# Shaping a nanobody against an Acinetobacter protein

A lone tryptophan sits among the strands of the target, an Acinetobacter carboxypeptidase regulatory-like domain-containing protein.

Target sequence: MPLKLIRNLPPKGKQIITTMNQNQGFGMVKGTTKQKGNTYSSVPVCIFRRDNRLLLWETTSKEDGSYFFRNLAVGLECFVIAFDPNKHFNALIQDRVIVK

Starting nanobody: EVQLLESGGGEVQPGGSLRLSCAASGFTISNAITSWYRQAPGKQREWVSTIYILGKTYYAESVKGRFTISRDNAKNTLYLQMSSLRAEDTAVYYCAKLVLEEDSSTGRIVASYYWGQGTLVTVKP

The two are predicted to dock like this:
């Protein structure tokens, strides 16, 4: 799986290269997207670092509803947001997720 | 302070095209999750499209293949390019910015939206 660079807010003057930073490592976060207990496929899912709300990675849940984020620093405290395009008022948030 | 100002709405014939703009201020659009929503008269507001911070885009099934969300980071502006317009696309279109904050009373991350004032799109019968 290729590494993605997570751009920090400002400034964007630097050339983008593939490197490990303090948010990168060999940890993972995984889960499933469900609606009322049933599998909900193809849901946009984002993971954020909790202390500064920095986006770390974004993905889409699979047909079985599963999603995963790899290459994150073990021990990092995050929150995960699943965006339901059919429920136009709120995202579903899974808070205080620890990268393992 | 966050401000979102939609423009580019108007009247169009069926099958026509229109580009909506949302000028953003008070935040950097490339560092935000931003969306288009629409509300037809007498109906609930419905999601149209979202562009995520890394540029991934998503669309409601009703608009896939006809609408394209994009942004111009230099102009700090969100766009919705609409084509093959239909009567059922008639609505007030809103841009929205996702806001993520820790609720001081619960200690939990909560999501809300800043909304623009909207721009009217009318597809003539």
């Amino acid at each position: 799986m290729p590494l993605k660079l997570i751009r920090n807010l400002p400034p964007k003057g630097k050339q983008i290269i593939t490197t490990m930073n303090q948010n990168q490592g060999f940890g993972m976060v995984k889960g499933t997207t469900k609606q009322k207990g049933n599998t909900y496929s193809s849901v946009p899912v984002c993971i954020f670092r909790r202390d500064n709300r920095l986006l770390l990675w974004e993905t889409t849940s699979k047909e079985d509803g599963s999603y995963f984020f790899r290459n994150l620093a073990v021990g990092l405290e995050c929150f995960v947001i699943a965006f339901d395009p059919n429920k136009h008022f709120n995202a579903l948030i899974q808070d205080r997720v620890i990268v393992k | 302070e966050v401000q979102l100002l939609e423009s580019g709405g108007g009247e169009v014939q069926p099958g026509g095209s229109l580009r909506l703009s949302c000028a953003a201020s008070g935040f950097t659009i490339s560092n935000a999750i931003t969306s288009w929503y629409r509300q037809a008269p007498g109906k609930q507001r419905e999601w149209v499209s979202t562009i995520y911070i890394l540029g991934k885009t998503y669309y409601a099934e009703s608009v896939k293949g006809r609408f394209t969300i994009s942004r111009d980071n230099a102009k700090n502006t969100l766009y919705l390019q609409m084509s093959s317009l239909r009567a059922e696309d008639t609505a007030v279109y809103y841009c929205a910015k996702l806001v993520l904050e820790e609720d001081s009373s619960t200690g939990r991350i909560v999501a809300s939206y800043y909304w623009g004032q909207g721009t009217l799109v009318t597809v003539k019968p």

Every complex here is modeled, and every binding outcome is a prediction rather than a measurement. Numbering is sequential along each chain, and residues belong to the binder unless marked as the target's. Each variant is built on, and compared with, the current lead.

## CDR3 and the target's arginines

Adding G107N to the starting binder should make binding tighter. The starting design has no reliable placement on the target, whereas N107 makes backbone hydrogen bonds with target R50 and R96. Asparagine is less flexible than glycine and may steady the loop. This variant becomes the lead.

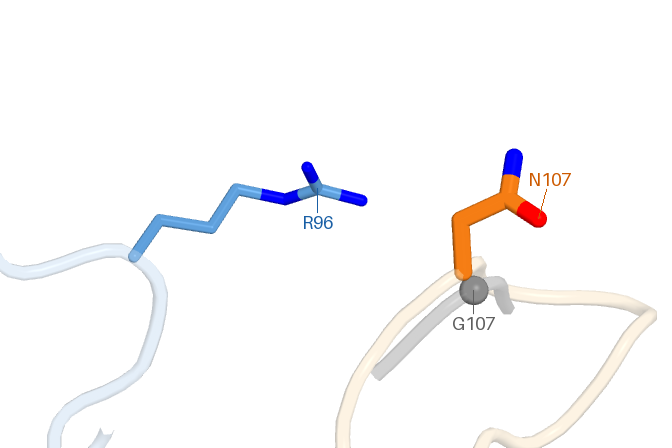
G107N beside target R96, with the old side chain gray, the new one orange and the target blue. These views use one predicted model apiece and draw its polar contacts as dashes; some don't hold up in repeat predictions, and the text doesn't count them.

With E102D, the binder is predicted to bind less readily. E102 forms salt bridges with target R50 and R96, but the variant has no dependable pose. Aspartate keeps the charge and is one carbon shorter, so reach may matter in the loop as it stands. The lead keeps E102.

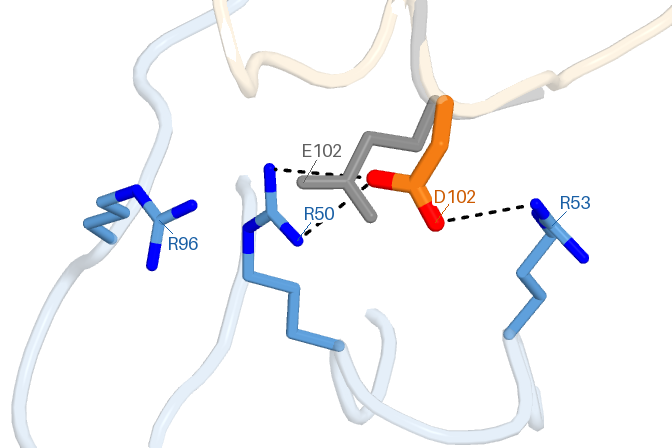
E102D with target R50, R53 and R96.

## CDR2, CDR3 and the strand surface

Carrying K56S, the binder is expected to bind about as well as the current lead. K56 only grazes target E58 and T60, and serine still brushes the former, suggesting that the long, charged side chain adds little. The replacement is not kept.

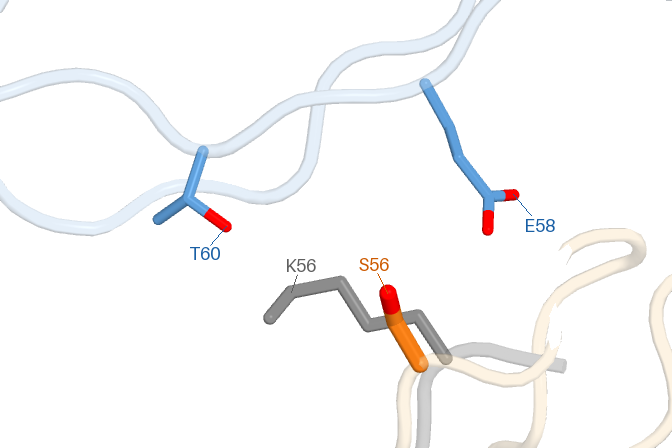
K56S with target E58 and T60.

With Y58H+L100M+E102H+Y113F, the predicted hold loosens sharply. In the lead, Y58 rests on target P44 and hydrogen-bonds to target T60, L100 nestles against target F48, F79 and I81, and Y113 lies on target F89. The variant cannot be placed with confidence. Losing the charge of E102 is one plausible cause, but the replacements cannot be judged separately, and all are dropped.

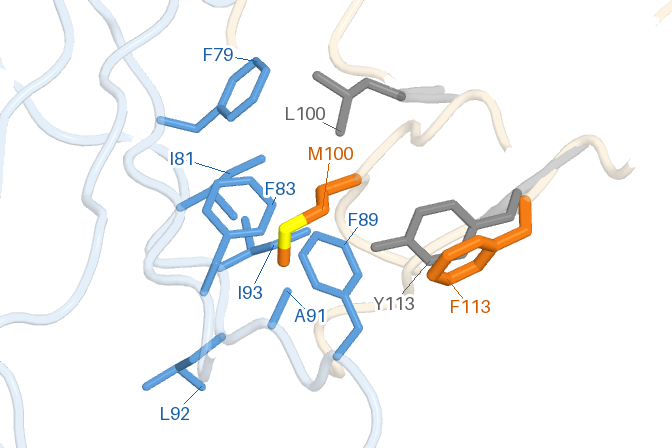
Y113F and L100M, laid onto the earlier pose, near target F79, I81 and F89.

Adding Y58N should make little difference to binding. Asparagine gives up the tyrosine's packing and hydrogen bond, merely skimming target P44 and P85, while Y52 stops packing against target C46. The contacts do not explain why these losses cost so little. Y58 stays.

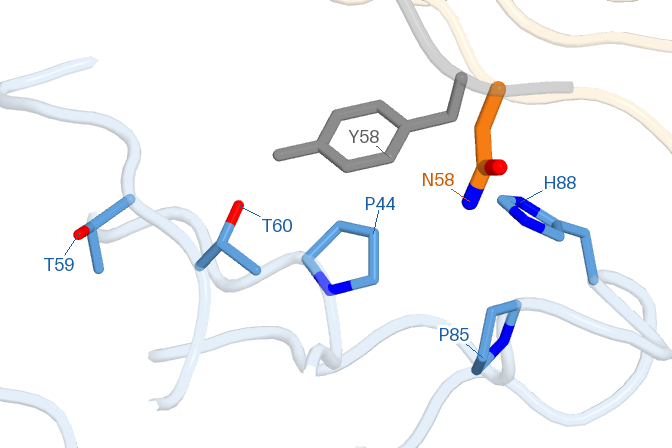
Y58N with target P44, T60 and P85.

Given G55F+L98V+L100F+R108Y, the binder is predicted to bind far less readily. In the lead, L98 sits against target F83 and L100 against the hydrophobic patch around target F79, while G55 and R108 make only glancing contact. No convincing complex emerges for the variant. Its new side chains may be the wrong shapes for this surface, and the lead stands.

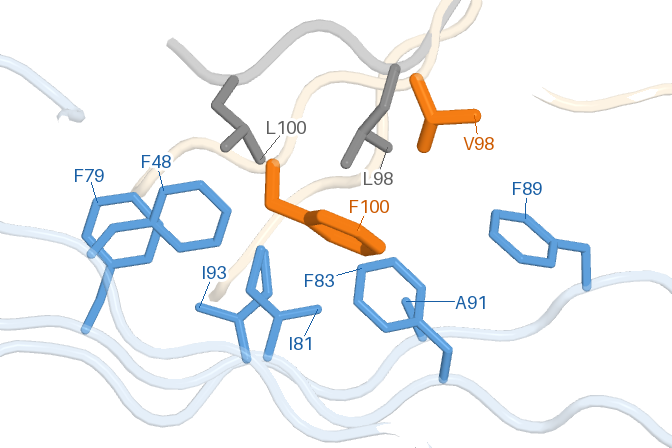
L100F and L98V, laid onto the earlier pose, near target F48, F79, I81 and F83.

Carrying Y52L+L100P+E102D, the binder is greatly improved in predicted binding. Y52 lies against target P44, C46 and F83, whereas the smaller leucine meets target E58 and F83. Proline at 100 retains packing only with target F79, and D102 keeps the salt bridge to target R50. Elsewhere, framework Y37 and W47 gain hydrogen bonds with target H88 and T50 settles on target F89, although W47 loses its packing with target P85.

The wider contacts suggest that the binder seats itself differently, perhaps helped by proline stiffening CDR3. E102D is unfavorable alone, so either its companions outweigh its cost or they change what the position needs. All three replacements enter the lead.

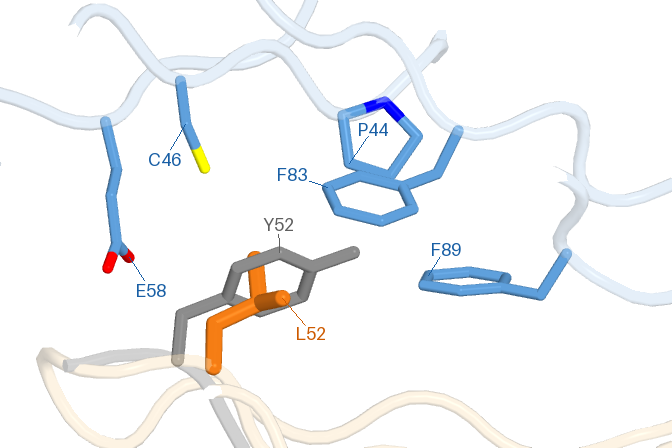
Y52L with target P44, C46, E58 and F83.

With L52V+L54F+Y58F+P100S, the modeled hold becomes much looser. The lead's L54 fits against target L55, W57 and E58, with a backbone hydrogen bond to the last, and Y58 spans target P44 and F89. The variant has no clear pose and is discarded. Reshaping CDR2 and relaxing CDR3 could both contribute.

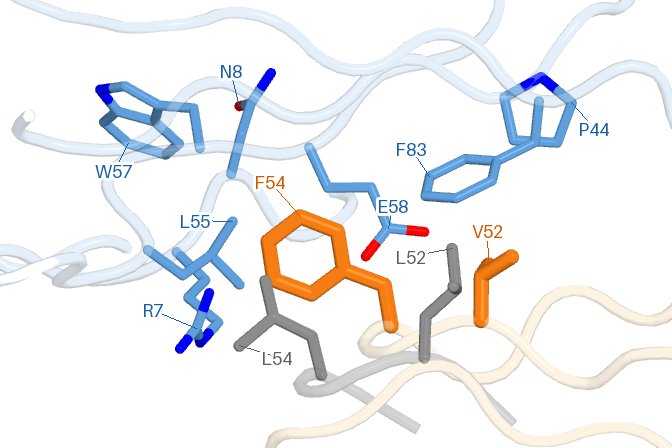
L54F and L52V with target L55, W57, E58 and F83.

Adding I33Y+L52K+L54N should make binding far weaker. I33 in CDR1 and L52 both lean on target F83, while L54 lies by the target's tryptophan. Larger, charged or polar side chains probably suit these nonpolar contacts poorly, though there is no trustworthy pose to show how. The lead is unchanged.

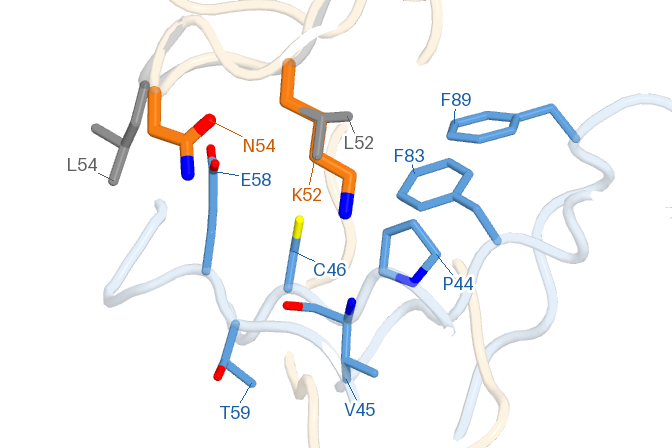
L52K and L54N, laid onto the earlier pose, near target C46, E58 and F83.

With Y58L+E101D+Y113K, the binder is expected to bind much less readily. Y58 loses the ring that covers target P44 and F89. In the lead, E101 only brushes target R53, and Y113 skims target F89, N90 and A91, so any role they have may lie in shaping CDR3. The variant's placement is uncertain, and it is set aside.

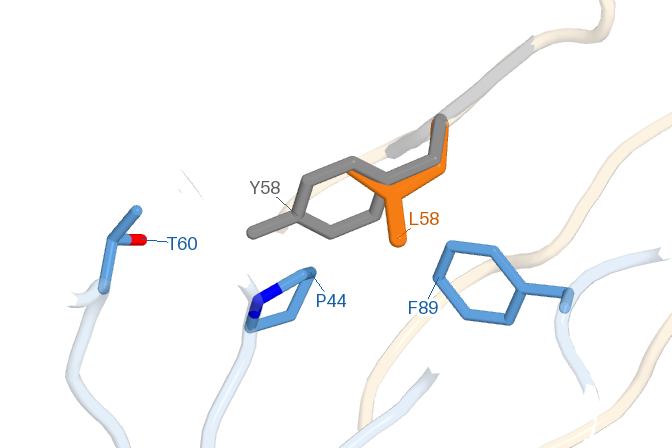
Y58L, laid onto the earlier pose, near target P44, T60 and F89.

## Around target E58, F89 and A91

Carrying K56S+T106G+V110T+A111I, the binder improves on the current lead in predicted binding. Where K56 grazes target T60, S56 makes backbone and side-chain hydrogen bonds with target E58, and G55 gains a backbone bond there too. I111 turns alanine's light touch into packing against target A91. G106 brushes target R50 and R96 where threonine has no steady contact, and T110, like valine, only skims target I93.

In exchange, L52 shifts from target F83 to target C46, L98 stops packing with target F83, and N107 loses its backbone bond to target R50. W47 regains target P85. K56S alone makes little difference in an earlier lead, so the credit belongs to the set, which is carried forward whole.

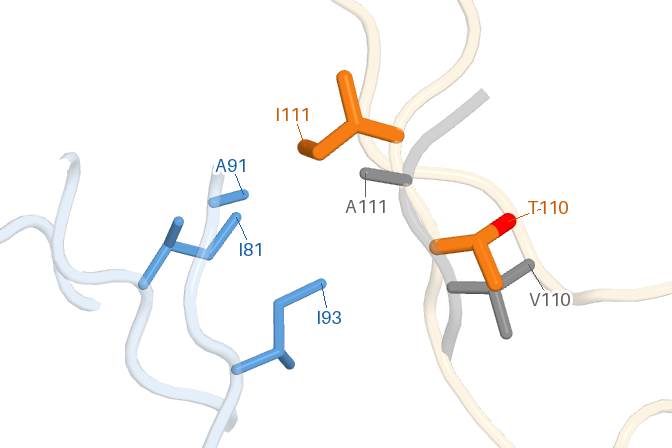
A111I and V110T with target I81, A91 and I93.

With T50R+Y58T+D102F+G106N, the computed hold loosens greatly. Arginine at binder position 50 lies against target F83 instead of target F89, T58 only grazes target P44, and N106 makes no lasting contact. Phenylalanine cannot form the salt bridges that D102 now makes with target R50 and R53. Y37 loses its bond to target H88, and W47 its packing with target H88 and F89. Contacts recovered by L52, L98 and N107 apparently fail to compensate, so the lead stands.

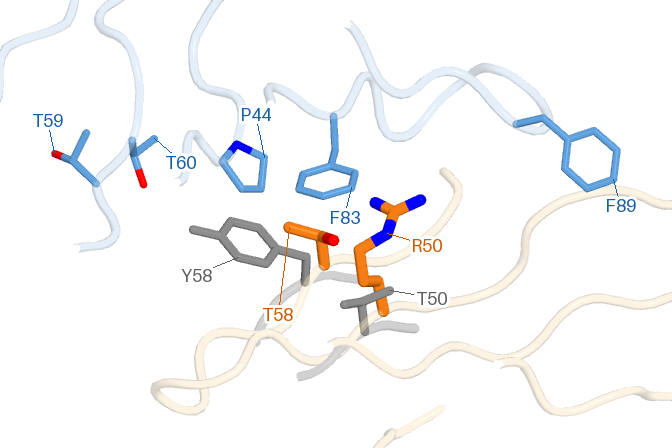
Y58T and T50R with target P44, T60, F83 and F89.

Adding L52H+Y58Q+N107W+I109Q should weaken binding severely. The lead's I109 lies across target R50, F79 and I93 and makes a backbone hydrogen bond with target D95. The variant puts polar residues there and at the packing positions 52 and 58, plus a bulky ring at the lightly engaged 107. It has no well-defined pose, plausibly through lost hydrophobic contact, and is dropped.

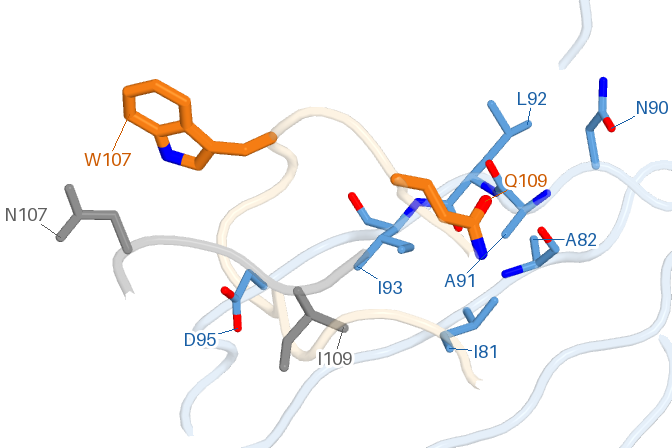
I109Q and N107W, laid onto the earlier pose, near target I81, I93 and D95.

Given T50I alone, the binder is predicted to bind far less readily. Both side chains rest on target F89, and I111 even gains packing with target I93. However, backbone hydrogen bonds disappear between W47 and target H88 and between G55 and target E58. The larger isoleucine may nudge the binder out of alignment, so T50 stays.

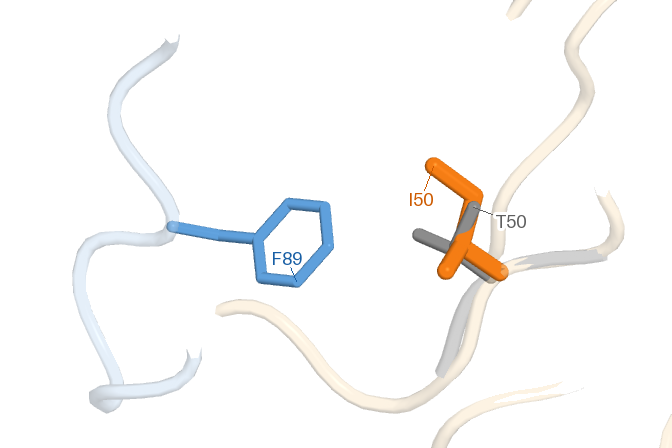
T50I beside target F89.

## The polar contacts of CDR3 and CDR2

Carrying P100L+D102E+S104E+R108P, the binder is heavily impaired in predicted binding. Leucine keeps much of proline's packing and its backbone bond to target R53, but E102 bridges only to target R50. Position 104 stays free of steady contact, and 108 remains marginal. Although L98, N107 and I111 gain contacts, G55 and S56 lose their backbone bonds to target E58. A change in CDR3 thus seems able to unsettle CDR2. The variant is not kept.

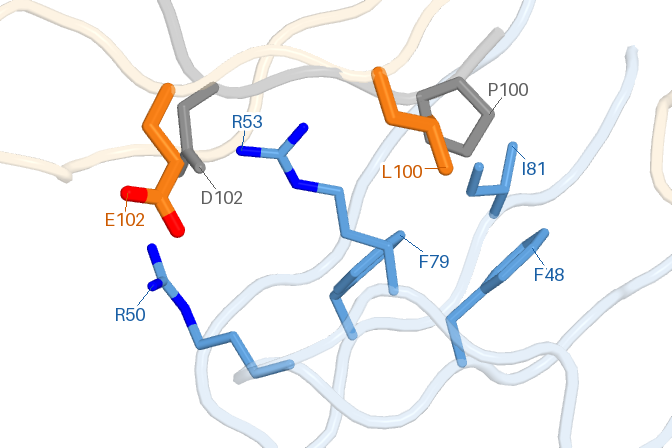
P100L and D102E with target F48, R50, R53 and F79.

With S56N, the modeled hold is essentially unchanged. Asparagine reproduces serine's backbone and side-chain hydrogen bonds with target E58, suggesting that either small polar residue serves. The lead keeps S56.

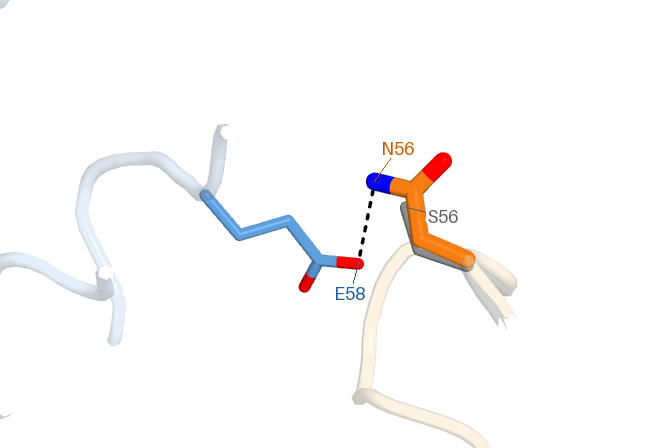
S56N beside target E58.

## The interface as a whole

The best design carries Y52L+K56S+L100P+E102D+T106G+G107N+V110T+A111I. It has a confidently modeled interface and is predicted to bind far better than the start.

Final sequence: EVQLLESGGGEVQPGGSLRLSCAASGFTISNAITSWYRQAPGKQREWVSTILILGSTYYAESVKGRFTISRDNAKNTLYLQMSSLRAEDTAVYYCAKLVPEDDSSGNRITISYYWGQGTLVTVKP

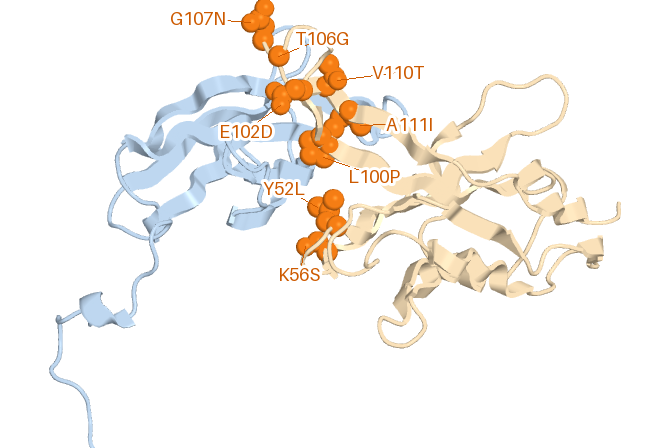
The final complex, with the target pale blue, the binder pale orange and side chains that differ from the start as orange spheres.

The predictions favor moderately sized nonpolar side chains across the target's strands: I33 on target F83, L52 on target C46, L54 by target W57, P100 and I109 around target F79, and I111 on target A91. Most of these preferences are inferred from contacts and grouped replacements.

They also favor polar anchors around that packing. These are an aspartate at 102, in the proline-bearing loop, for target R50 and R53; the CDR2 backbone and a small polar residue at 56 for target E58; and framework Y37 and W47 for target H88. Single replacements support asparagine over glycine at 107 and threonine over isoleucine at 50.

The predictions argue against enlarging binder position 50, removing the charge at 102, making several packing residues polar at once, or gaining packing at the expense of the backbone hydrogen bonds with target E58 and H88.